The target was the DUF995 domain-containing protein from Roseovarius azorensis.

Target sequence: MRADWNIFDPEEQLVQGNIHKPDFDIASGKEQGLSLKRIDAQEVARMYFGKTWRWEDGHAYFGNNGALTATAENNSVGEGKWYVTGKGELCIEARWSSANYDSVDNKRCWAHAGDNSARIWQTPTSDMRAWHVFEPGKNLINGNPYARRFTHLKRKSDG

Starting nanobody, the binder: EVQLVESGGGLVQPGGSLRLSCAASGYTLSRYEMGWYRQAPGKGREFVAAITWGGSTNYADSVKGRFTISRDNSKNTVYLQMNSLRAEDTAVYYCAARGPYSPFFGYWGQGTQVTVSS

Here is the predicted structure of the unmutated complex.
Amino acid sequence: MRADWNIFDPEEQLVQGNIHKPDFDIASGKEQGLSLKRIDAQEVARMYFGKTWRWEDGHAYFGNNGALTATAENNSVGEGKWYVTGKGELCIEARWSSANYDSVDNKRCWAHAGDNSARIWQTPTSDMRAWHVFEPGKNLINGNPYARRFTHLKRKSDG
Amino acid sequence: EVQLVESGGGLVQPGGSLRLSCAASGYTLSRYEMGWYRQAPGKGREFVAAITWGGSTNYADSVKGRFTISRDNSKNTVYLQMNSLRAEDTAVYYCAARGPYSPFFGYWGQGTQVTVSS
């Protein structure tokens, strides 16, 4: 079981310290500080634009004009928008639905920072102490390889 | 697989209190962000509260100061303490869970009815 989450004070008070391996280490930011600097909004936007973010139970495509489409392994679909705030926070605002009778509006944002070794760290803005390594080369794919799946599931969700 | 079961709903007078529970089975919730959503008749589901695996909480503006989300990882359970209830809090309340990287809540309970009526 992996328990490698790093937690740090994310605000203006990020602390210089040891960088913990994302695989198997757990660290308190208060005890082992990590020097992180926020990544600017334009750089964050370039990281996601035209790409699909894949996570363990779904994926989302970051399209033109802030369009976002997503699917999940439970056959839910998401439609909405993405943007990056002036603080470099990637935000997704989407309506999620499935062939069930429900729809749900959801908003989630992630902050991004770089360390001295050029690694990228990410945390949901709902918990600015939960920084973890984010690997664009592994997590982001160019283009929208799931477009047909989205269209298929969207048709079922609307029917 | 994660299964979520809500309980604790019921009929209550305005100004009253209820405590909702959400028990999980299948997986340990300690790595999941947990949340509560509600759905009033004729409306979509709306966010109420969330609590991360690290214990950080977030609330909708309409419930701040009245509702408290908490978790007991040893019992694999999440709670929503609802105080100073109002008629507009009437809804089916749903427990939800998402993994540490997921941008959305993918696991949902079947809901528990809360009715605030004099």
């Amino acid at each position: 079981m992996r328990a490698d989450w790093n937690i740090f004070d994310p605000e203006e008070q990020l602390v210089q310290g040891n960088i913990h391996k994302p695989d198997f280490d757990i660290a308190s930011g208060k005890e082992q500080g990590l020097s992180l600097k926020r990544i600017d909004a334009q750089e964050v936007a370039r990281m996601y634009f035209g790409k699909t973010w894949r996570w363990e139970d779904g994926h989302a495509y970051f399209g033109n004009n802030g369009a976002l489409t997503a699917t999940a392994e439970n056959n839910s679909v998401g439609e909405g928008k993405w943007y990056v705030t002036g603080k470099g926070e990637l935000c997704i605002e989407a309506r999620w639905s499935s062939a069930n009778y429900d729809s749900v509006d959801n908003k989630r944002c992630w902050a991004h920072a770089g360390d001295n070794s050029a690694r990228i760290w990410q945390t949901p803005t709902s918990d600015m102490r939960a920084w973890h390594v984010f690997e664009p080369g592994k997590n982001l794919i160019n283009g929208n390889p799931y477009a047909r799946r989205f269209t298929h599931l969207k048709r079922k969700s609307d029917g | 697989e994660v299964q979520l079961v809500e309980s604790g709903g019921g009929l209550v007078q305005p100004g009253g209190s209820l405590r909702l529970s959400c028990a999980a089975s299948g997986y340990t919730l300690s790595r999941y962000e947990m949340g509560w959503y509600r759905q009033a008749p004729g409306k979509g589901r709306e966010f109420v509260a969330a609590i991360t695996w690290g214990g950080s909480t977030n609330y909708a503006d309409s419930v701040k100061g009245r509702f408290t989300i908490s978790r007991d990882n040893s019992k694999n359970t999440v709670y929503l303490q609802m105080n100073s209830l109002r008629a507009e809090d009437t809804a089916v309340y749903y427990c939800a869970a998402r993994g540490p990287y997921s941008p959305f809540f993918g696991y949902w309970g079947q809901g528990t009815q809360v009715t605030v009526s004099s």

Wherever this text speaks of an effect on binding, it means a computational prediction, and the structures it describes were likewise computed, not measured.

The first design carried two edits to the starting nanobody, G to S at position 54 in CDR2 and Y to D at position 101 in CDR3 (residues are numbered sequentially along each chain). It was predicted to bind more tightly than the start and became the incumbent. Binder G54 had only grazed the target's D127 and R129, whereas S54 hydrogen-bonded to D127. Binder Y101 had packed on the target's H132; D101 packed on W55 instead, in a pose that had shifted. Elsewhere, binder F104 lost its packing on W55 and binder W108 its packing on V104. The serine hydroxyl, a polar group that glycine lacks, may have contributed, but the two edits were not separated.

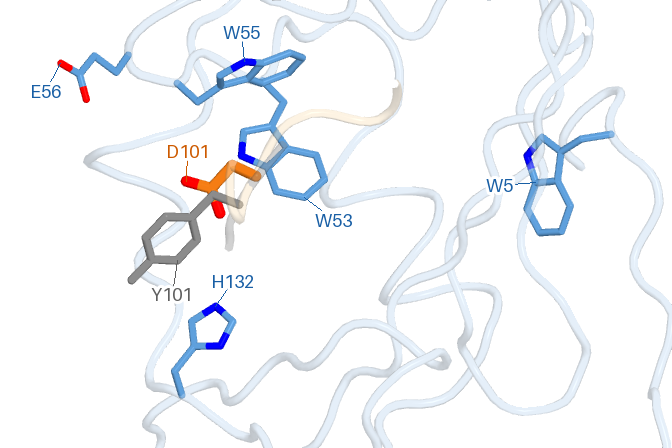
Close-up of the Y to D edit at position 101, with the old side chain in gray, the new one in orange, and target residues W5, W53, W55, E56 and H132 in blue. Throughout, dashed lines are the polar contacts of just the one model drawn; the text follows the consensus of the predictions, so the two can differ.

The next design combined E to Q at position 33 in CDR1 with F to Y at position 104 in CDR3. It was predicted to bind far more weakly, and the incumbent stayed. In the incumbent, E33 formed a salt bridge with the target's R108, and F104 packed on the target's W96, Y101, V104 and N106. The model of the new complex was too uncertain for its contacts to be read. One likely factor is that glutamine, being uncharged, could not keep the salt bridge; the effect of F104Y alone remained unknown.

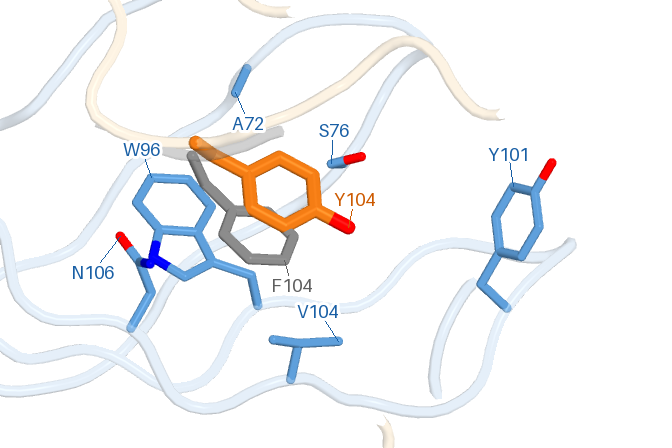
Close-up of the F to Y edit at position 104, with target residues A72, S76, W96, Y101, V104 and N106.

W to I at position 53 in CDR2 was then paired with F to R at position 104. This design outperformed the incumbent in silico and replaced it. W53 of the binder had made no steady contact, while I53 formed a hydrogen bond from its backbone to the target's D127. R104 kept the packing on W96 and added hydrogen bonds to S76 and to the backbone of E73. Binder Y32 also gained a hydrogen bond to E56, and P100 packed on P124, although the backbone hydrogen bond from G106 to N74 was lost. Arginine can pack and hydrogen-bond at once, which phenylalanine's side chain cannot, and this may be part of the gain.

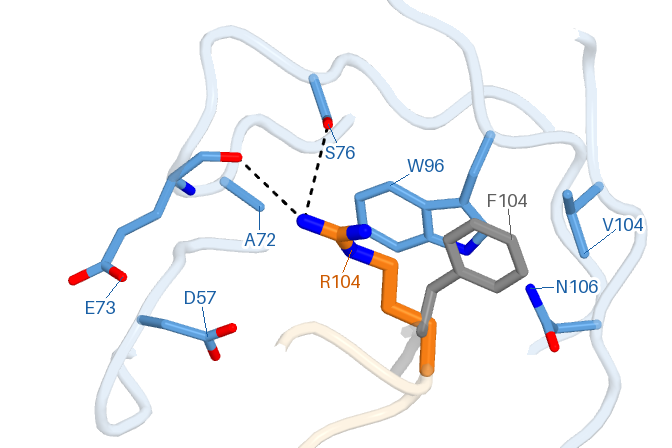
Close-up of the F to R edit at position 104, with target residues D57, A72, E73, S76, W96, V104 and N106.

Another design joined S to Y at position 102 with R to M at position 104, both in CDR3. The pair was predicted to be very harmful, so neither edit was kept. Y102 retained what S102 had, packing on W55 and a backbone hydrogen bond to R108. M104 still packed on W96, and now on N106, but the hydrogen bonds to E73 and S76 were gone, as was the one from binder Y32 to E56. Methionine's nonpolar side chain probably could not replace arginine's polar contacts, though the tyrosine may also have played a part.

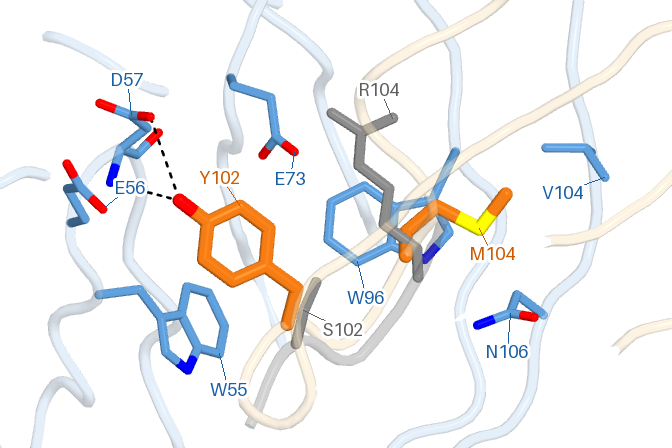
Close-up of the R to M edit at position 104 and the S to Y edit at position 102, with target residues W55, E56, D57, E73, W96, V104 and N106.

E to L at position 33 was tested together with D to M at position 101. In silico, the design underperformed the incumbent by a wide margin and was dropped. L33 packed on the target's E11, and the salt bridge to R108 disappeared. M101 packed more broadly than D101 had, on W53, W55, A60, F62, I92 and W110, but the whole pose moved, and the contacts of binder T52 and I53 with D127 were lost. The extra nonpolar packing evidently did not make up for these losses; leucine's lack of charge is a plausible contributor.

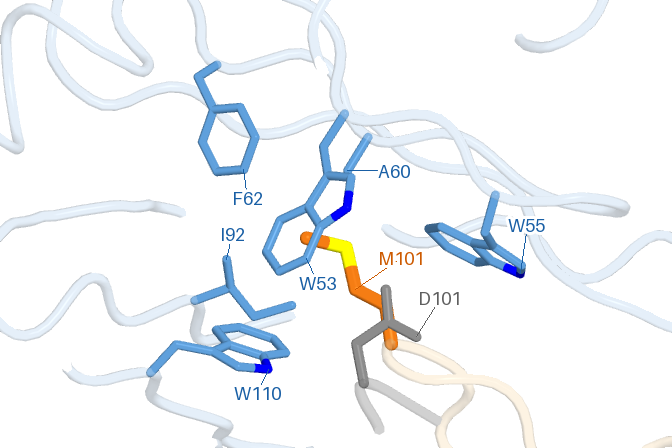
Close-up of the D to M edit at position 101, with the old binder laid onto the new pose and target residues W53, W55, A60, F62, I92 and W110.

In a further design, S to K at position 56 in CDR2 accompanied Y to R at position 107 in CDR3. Together they were predicted to be harmless, with no clear change in binding, and the incumbent was retained. Both S56 and K56 lay at the margin of the interface, near S126. Y107 had hydrogen-bonded to the target's E56, while R107 formed salt bridges with E56 and D57. Arginine's positive charge suits these two acids, but any benefit was perhaps offset by the loss of the tyrosine contact.

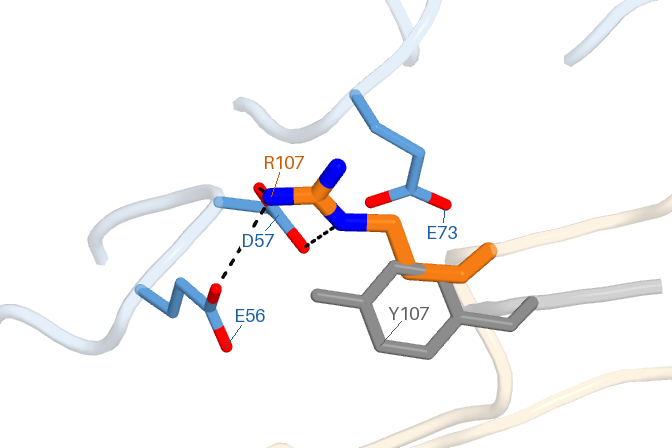
Close-up of the Y to R edit at position 107, with target residues E56, D57 and E73.

I to R at position 53 was next combined with R to Y at position 104. The design was predicted to impair binding severely, and the incumbent remained in place. I53 had offered its backbone hydrogen bond to D127, and R104 its contacts with E73, S76 and W96. No dependable model of the new complex emerged, so the replacement contacts are unknown. Tyrosine lacks arginine's positive charge and reach, which may have mattered, but the edit at position 53 could equally have contributed.

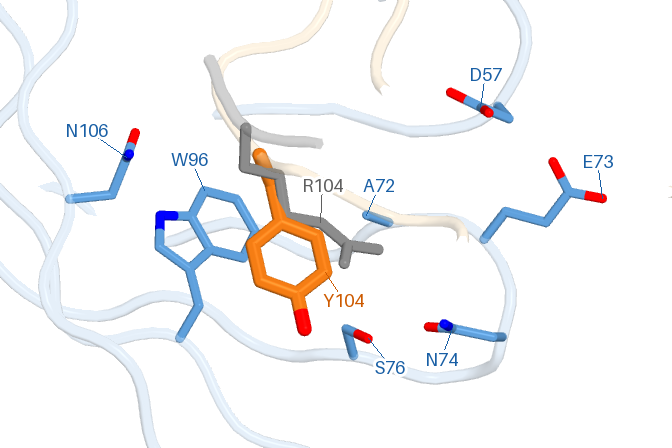
Close-up of the R to Y edit at position 104, with target residues D57, A72, E73, N74, S76, W96 and N106.

The same I to R edit at position 53 was then made alongside G to L at position 106 in CDR3. Much weaker binding was predicted, and the incumbent was kept. R53 preserved the backbone hydrogen bond to D127. G106 had sat lightly against D57 and N74, whereas L106 packed on D57. The pose shifted, and binder R104 lost its hydrogen bond to the backbone of E73. Leucine is bulky and nonpolar, a doubtful partner for an acid, and this may explain part of the result.

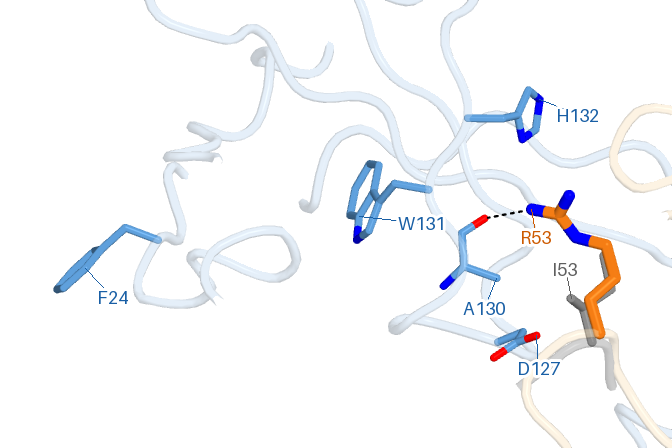
Close-up of the I to R edit at position 53, with target residues F24, D127, A130, W131 and H132.

Two CDR3 edits followed, R to K at position 98 and S to G at position 102. The resulting design was predicted to bind far more weakly than the incumbent, which stayed. Binder R98 had packed on the target's R108 despite the like charges, and S102 had packed on W55 while its backbone hydrogen-bonded to R108. The new model was not reliable enough to show what replaced them. Lysine left the like charge in place and glycine removed the serine side chain, so neither edit offered an obvious gain.

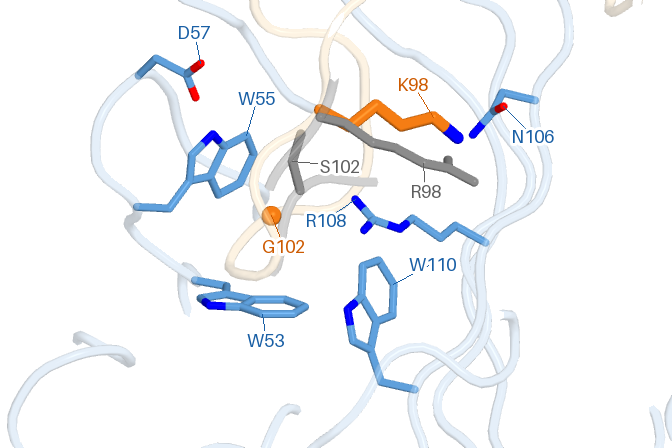
Close-up of the S to G edit at position 102 and the R to K edit at position 98, with target residues W53, W55, D57, N106, R108 and W110.

E to V at position 33 was paired with G to S at position 106. A large loss of binding was predicted, and the incumbent was unchanged. E33 had held the salt bridge with R108, and G106 had rested lightly near D57 and N74. The new interface could not be modelled with confidence. Valine cannot form a salt bridge, which is the likelier reason, but the design did not test the serine separately.

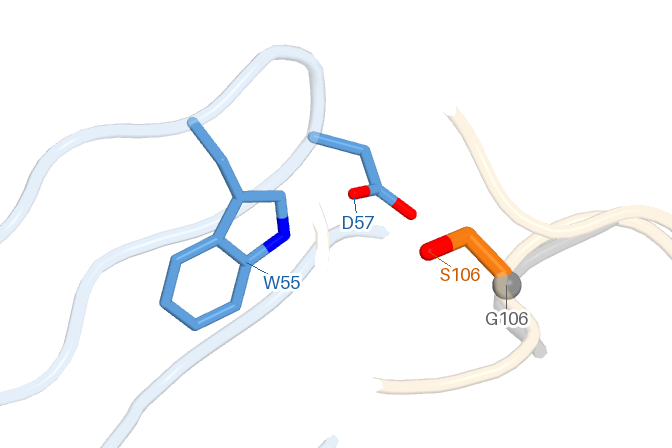
Close-up of the G to S edit at position 106, with the variant laid onto the earlier design's pose and target residues W55 and D57.

E to Y at position 33 then appeared with R to K at position 98. This design, too, was predicted to be very harmful and was set aside. The incumbent's E33 paired with R108, and its R98 packed on the same target residue. Again the model gave no trustworthy view of the new contacts. Tyrosine carried no negative charge to balance R108, and lysine kept a positive one beside it, which may together have left that arginine poorly matched.

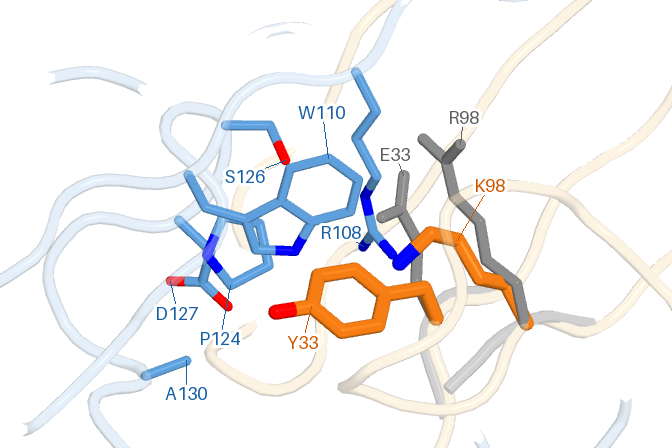
Close-up of the E to Y edit at position 33 and the R to K edit at position 98, with target residues R108, W110, P124, S126, D127 and A130.

R to Y at position 31 in CDR1 was combined with R to E at position 98. The design badly underperformed the incumbent in silico, and neither edit was carried forward. R31 had lain at the edge of the interface near the target's A27, and R98 had packed on R108. On charge alone, E98 might have been expected to suit R108. The predicted complex was too uncertain to show whether they met, and the contacts do not explain the result.

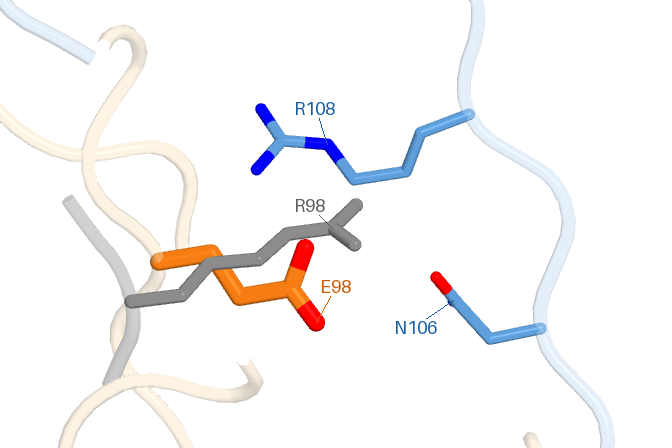
Close-up of the R to E edit at position 98, with target residues N106 and R108.

Another design carried S to R at position 54 and R to N at position 104. It was predicted to bind more weakly, and the incumbent held. S54 had hydrogen-bonded to D127; R54 packed on D127, R129 and A130 but brought its positive charge close to that of R129. N104 still packed on W96 and hydrogen-bonded to the target's Y101 and N106, while the contacts with E73 and S76 were lost. Hydrogen bonds from binder Y32, I53 and P100 also vanished. The like charges near R129 may have counted against the design, as may the shorter side chain at position 104.

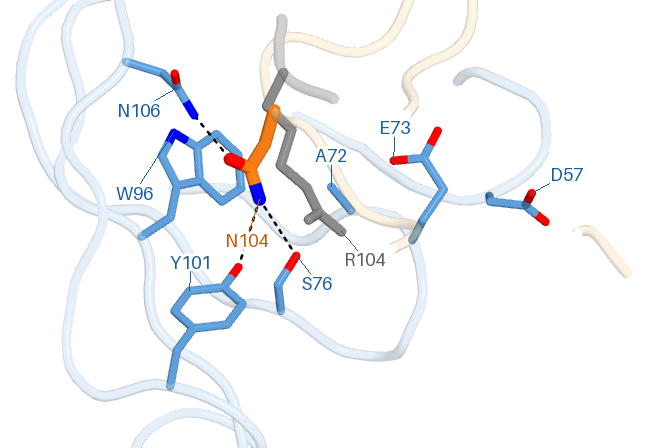
Close-up of the R to N edit at position 104, with target residues D57, A72, E73, S76, W96, Y101 and N106.

Two CDR1 edits came next, T to S at position 28 and R to I at position 31. They were predicted to improve binding, and the design became the new incumbent. Neither T28 nor S28 made a steady contact with the target, and I31 gave up the slight contact R31 had with A27. The hydrogen bond from binder R104 to the backbone of E73 was lost as well. The contacts therefore do not explain the gain.

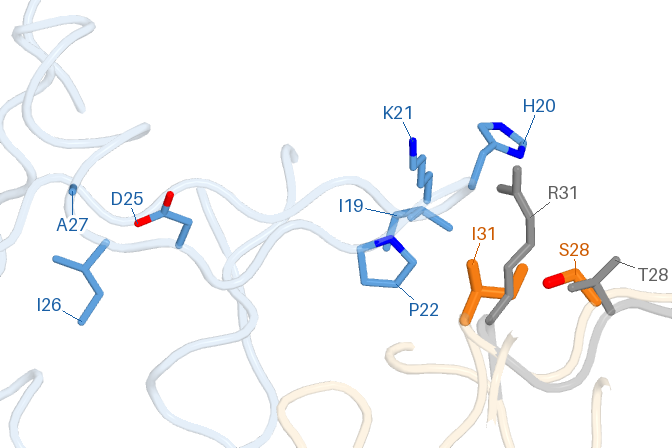
Close-up of the R to I edit at position 31 and the T to S edit at position 28, with target residues I19, H20, K21, P22, D25, I26 and A27.

I to M at position 31 was tried with E to D at position 33. Binding was predicted to be weaker, so the incumbent was retained. M31 gained packing on the target's I19 and H20, and D33 kept the salt bridge with R108. However, D33 also placed its negative charge near that of D127, and binder P100 lost its packing on P124. Repulsion between the two acids is a possible reason, although the methionine was not tested apart from it.

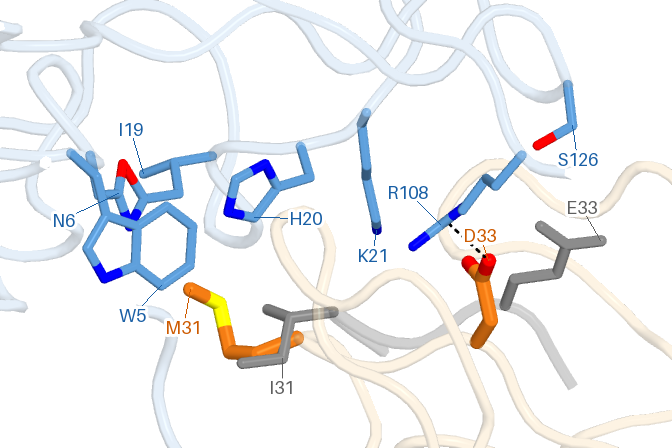
Close-up of the I to M edit at position 31 and the E to D edit at position 33, with target residues W5, N6, I19, H20, K21, R108 and S126.

A design with R to M at position 98 and G to S at position 106 followed. It was predicted to bind more tightly than the incumbent and took its place. M98 still packed on R108, now without a like charge, and S106 gained a hydrogen bond to D57. Binder E33 added a hydrogen bond to S126, and R45 packed on the target's Y101 and V104, while P100 lost its packing on P124 and H132. Removing the like charge probably helped, though the serine may have done as much.

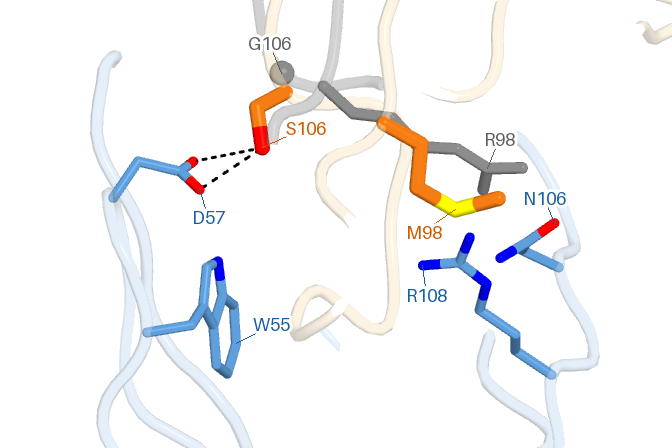
Close-up of the R to M edit at position 98 and the G to S edit at position 106, with target residues W55, D57, N106 and R108.

Y to R at position 32 in CDR1 was joined with R to F at position 104. The prediction was for far weaker binding, and the incumbent stood. Its Y32 had hydrogen-bonded to E56, and its R104 had packed on W55, A72 and W96, formed a salt bridge with D57, and hydrogen-bonded to S76 and the target's Y101. R32 found no steady contact. F104 packed on W55, I92, W96 and W110, but in a shifted pose and without the polar contacts. Phenylalanine has no charge with which to answer D57, a likely part of the loss.

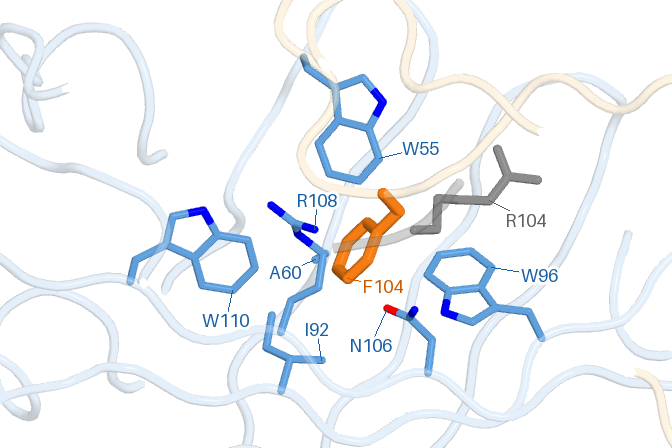
Close-up of the R to F edit at position 104, with target residues W55, A60, I92, W96, N106, R108 and W110.

R to F at position 104 was also combined with T to S at position 52 in CDR2. This design was predicted to be very harmful, and the incumbent was kept. T52 had packed on S126 and D127 and hydrogen-bonded to D127; S52 only packed on D127. F104 packed on W96, Y101, V104 and N106 of the target, again without the salt bridge to D57. Binder Y32 and Y107 both lost their contacts with E56. The missing charge at position 104 offers the same tentative explanation, but the serine could have added to the loss.

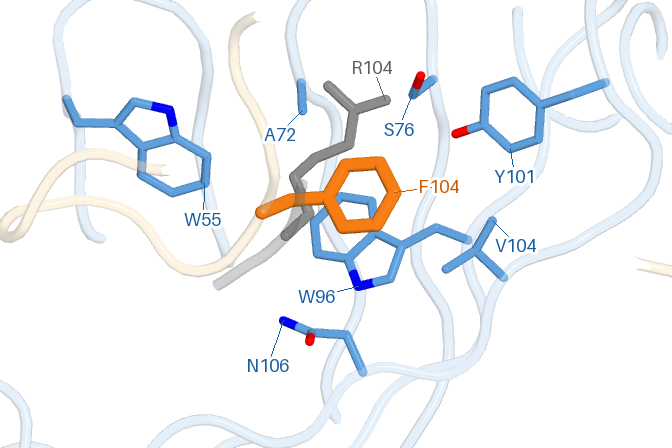
Close-up of the R to F edit at position 104, with target residues W55, A72, S76, W96, Y101, V104 and N106.

The best design overall was thus the one that introduced M98 and S106, on top of S28, I31, I53, S54, D101 and R104. It was predicted to bind far more tightly than the starting nanobody.

Best design: EVQLVESGGGLVQPGGSLRLSCAASGYSLSIYEMGWYRQAPGKGREFVAAITISGSTNYADSVKGRFTISRDNSKNTVYLQMNSLRAEDTAVYYCAAMGPDSPRFSYWGQGTQVTVSS

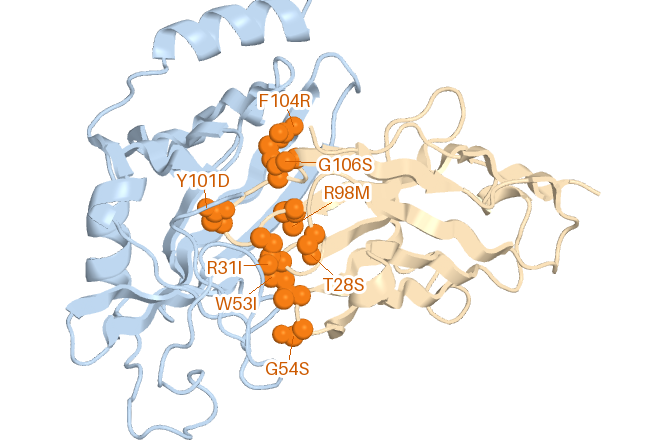
The whole final complex, with the target in pale blue, the binder in pale orange, and the side chains that differ from the start as orange spheres.

Taken together, the predictions favored a binder that matched this target's charges while packing against its tryptophans. Position 33 called for glutamate, facing R108: every uncharged replacement came with a large predicted loss, and aspartate with a smaller one, though always beside another edit. Position 104 called for arginine, long enough to pack near W55 and W96 and charged to meet D57; methionine, tyrosine, asparagine and phenylalanine all accompanied losses there. At position 98, over R108, methionine was favored, while arginine's replacement by lysine or glutamate was not. Small polar residues fitted beside the target's acids: serine at position 54 near D127, and serine at position 106 near D57, although the latter also appeared in one failed pair. Y32 and Y107 reached E56, and arginine at position 107 seemed tolerable. T52 and S102 were best left alone, on the evidence of paired edits only. The predictions advised against losing the negative charge at position 33, placing bulky leucine at position 106, or bringing positive charge close to R108 or R129. The benefit of the edits at positions 28 and 31 remained unexplained, and since the edits were always made in pairs, each of these preferences is a working hypothesis.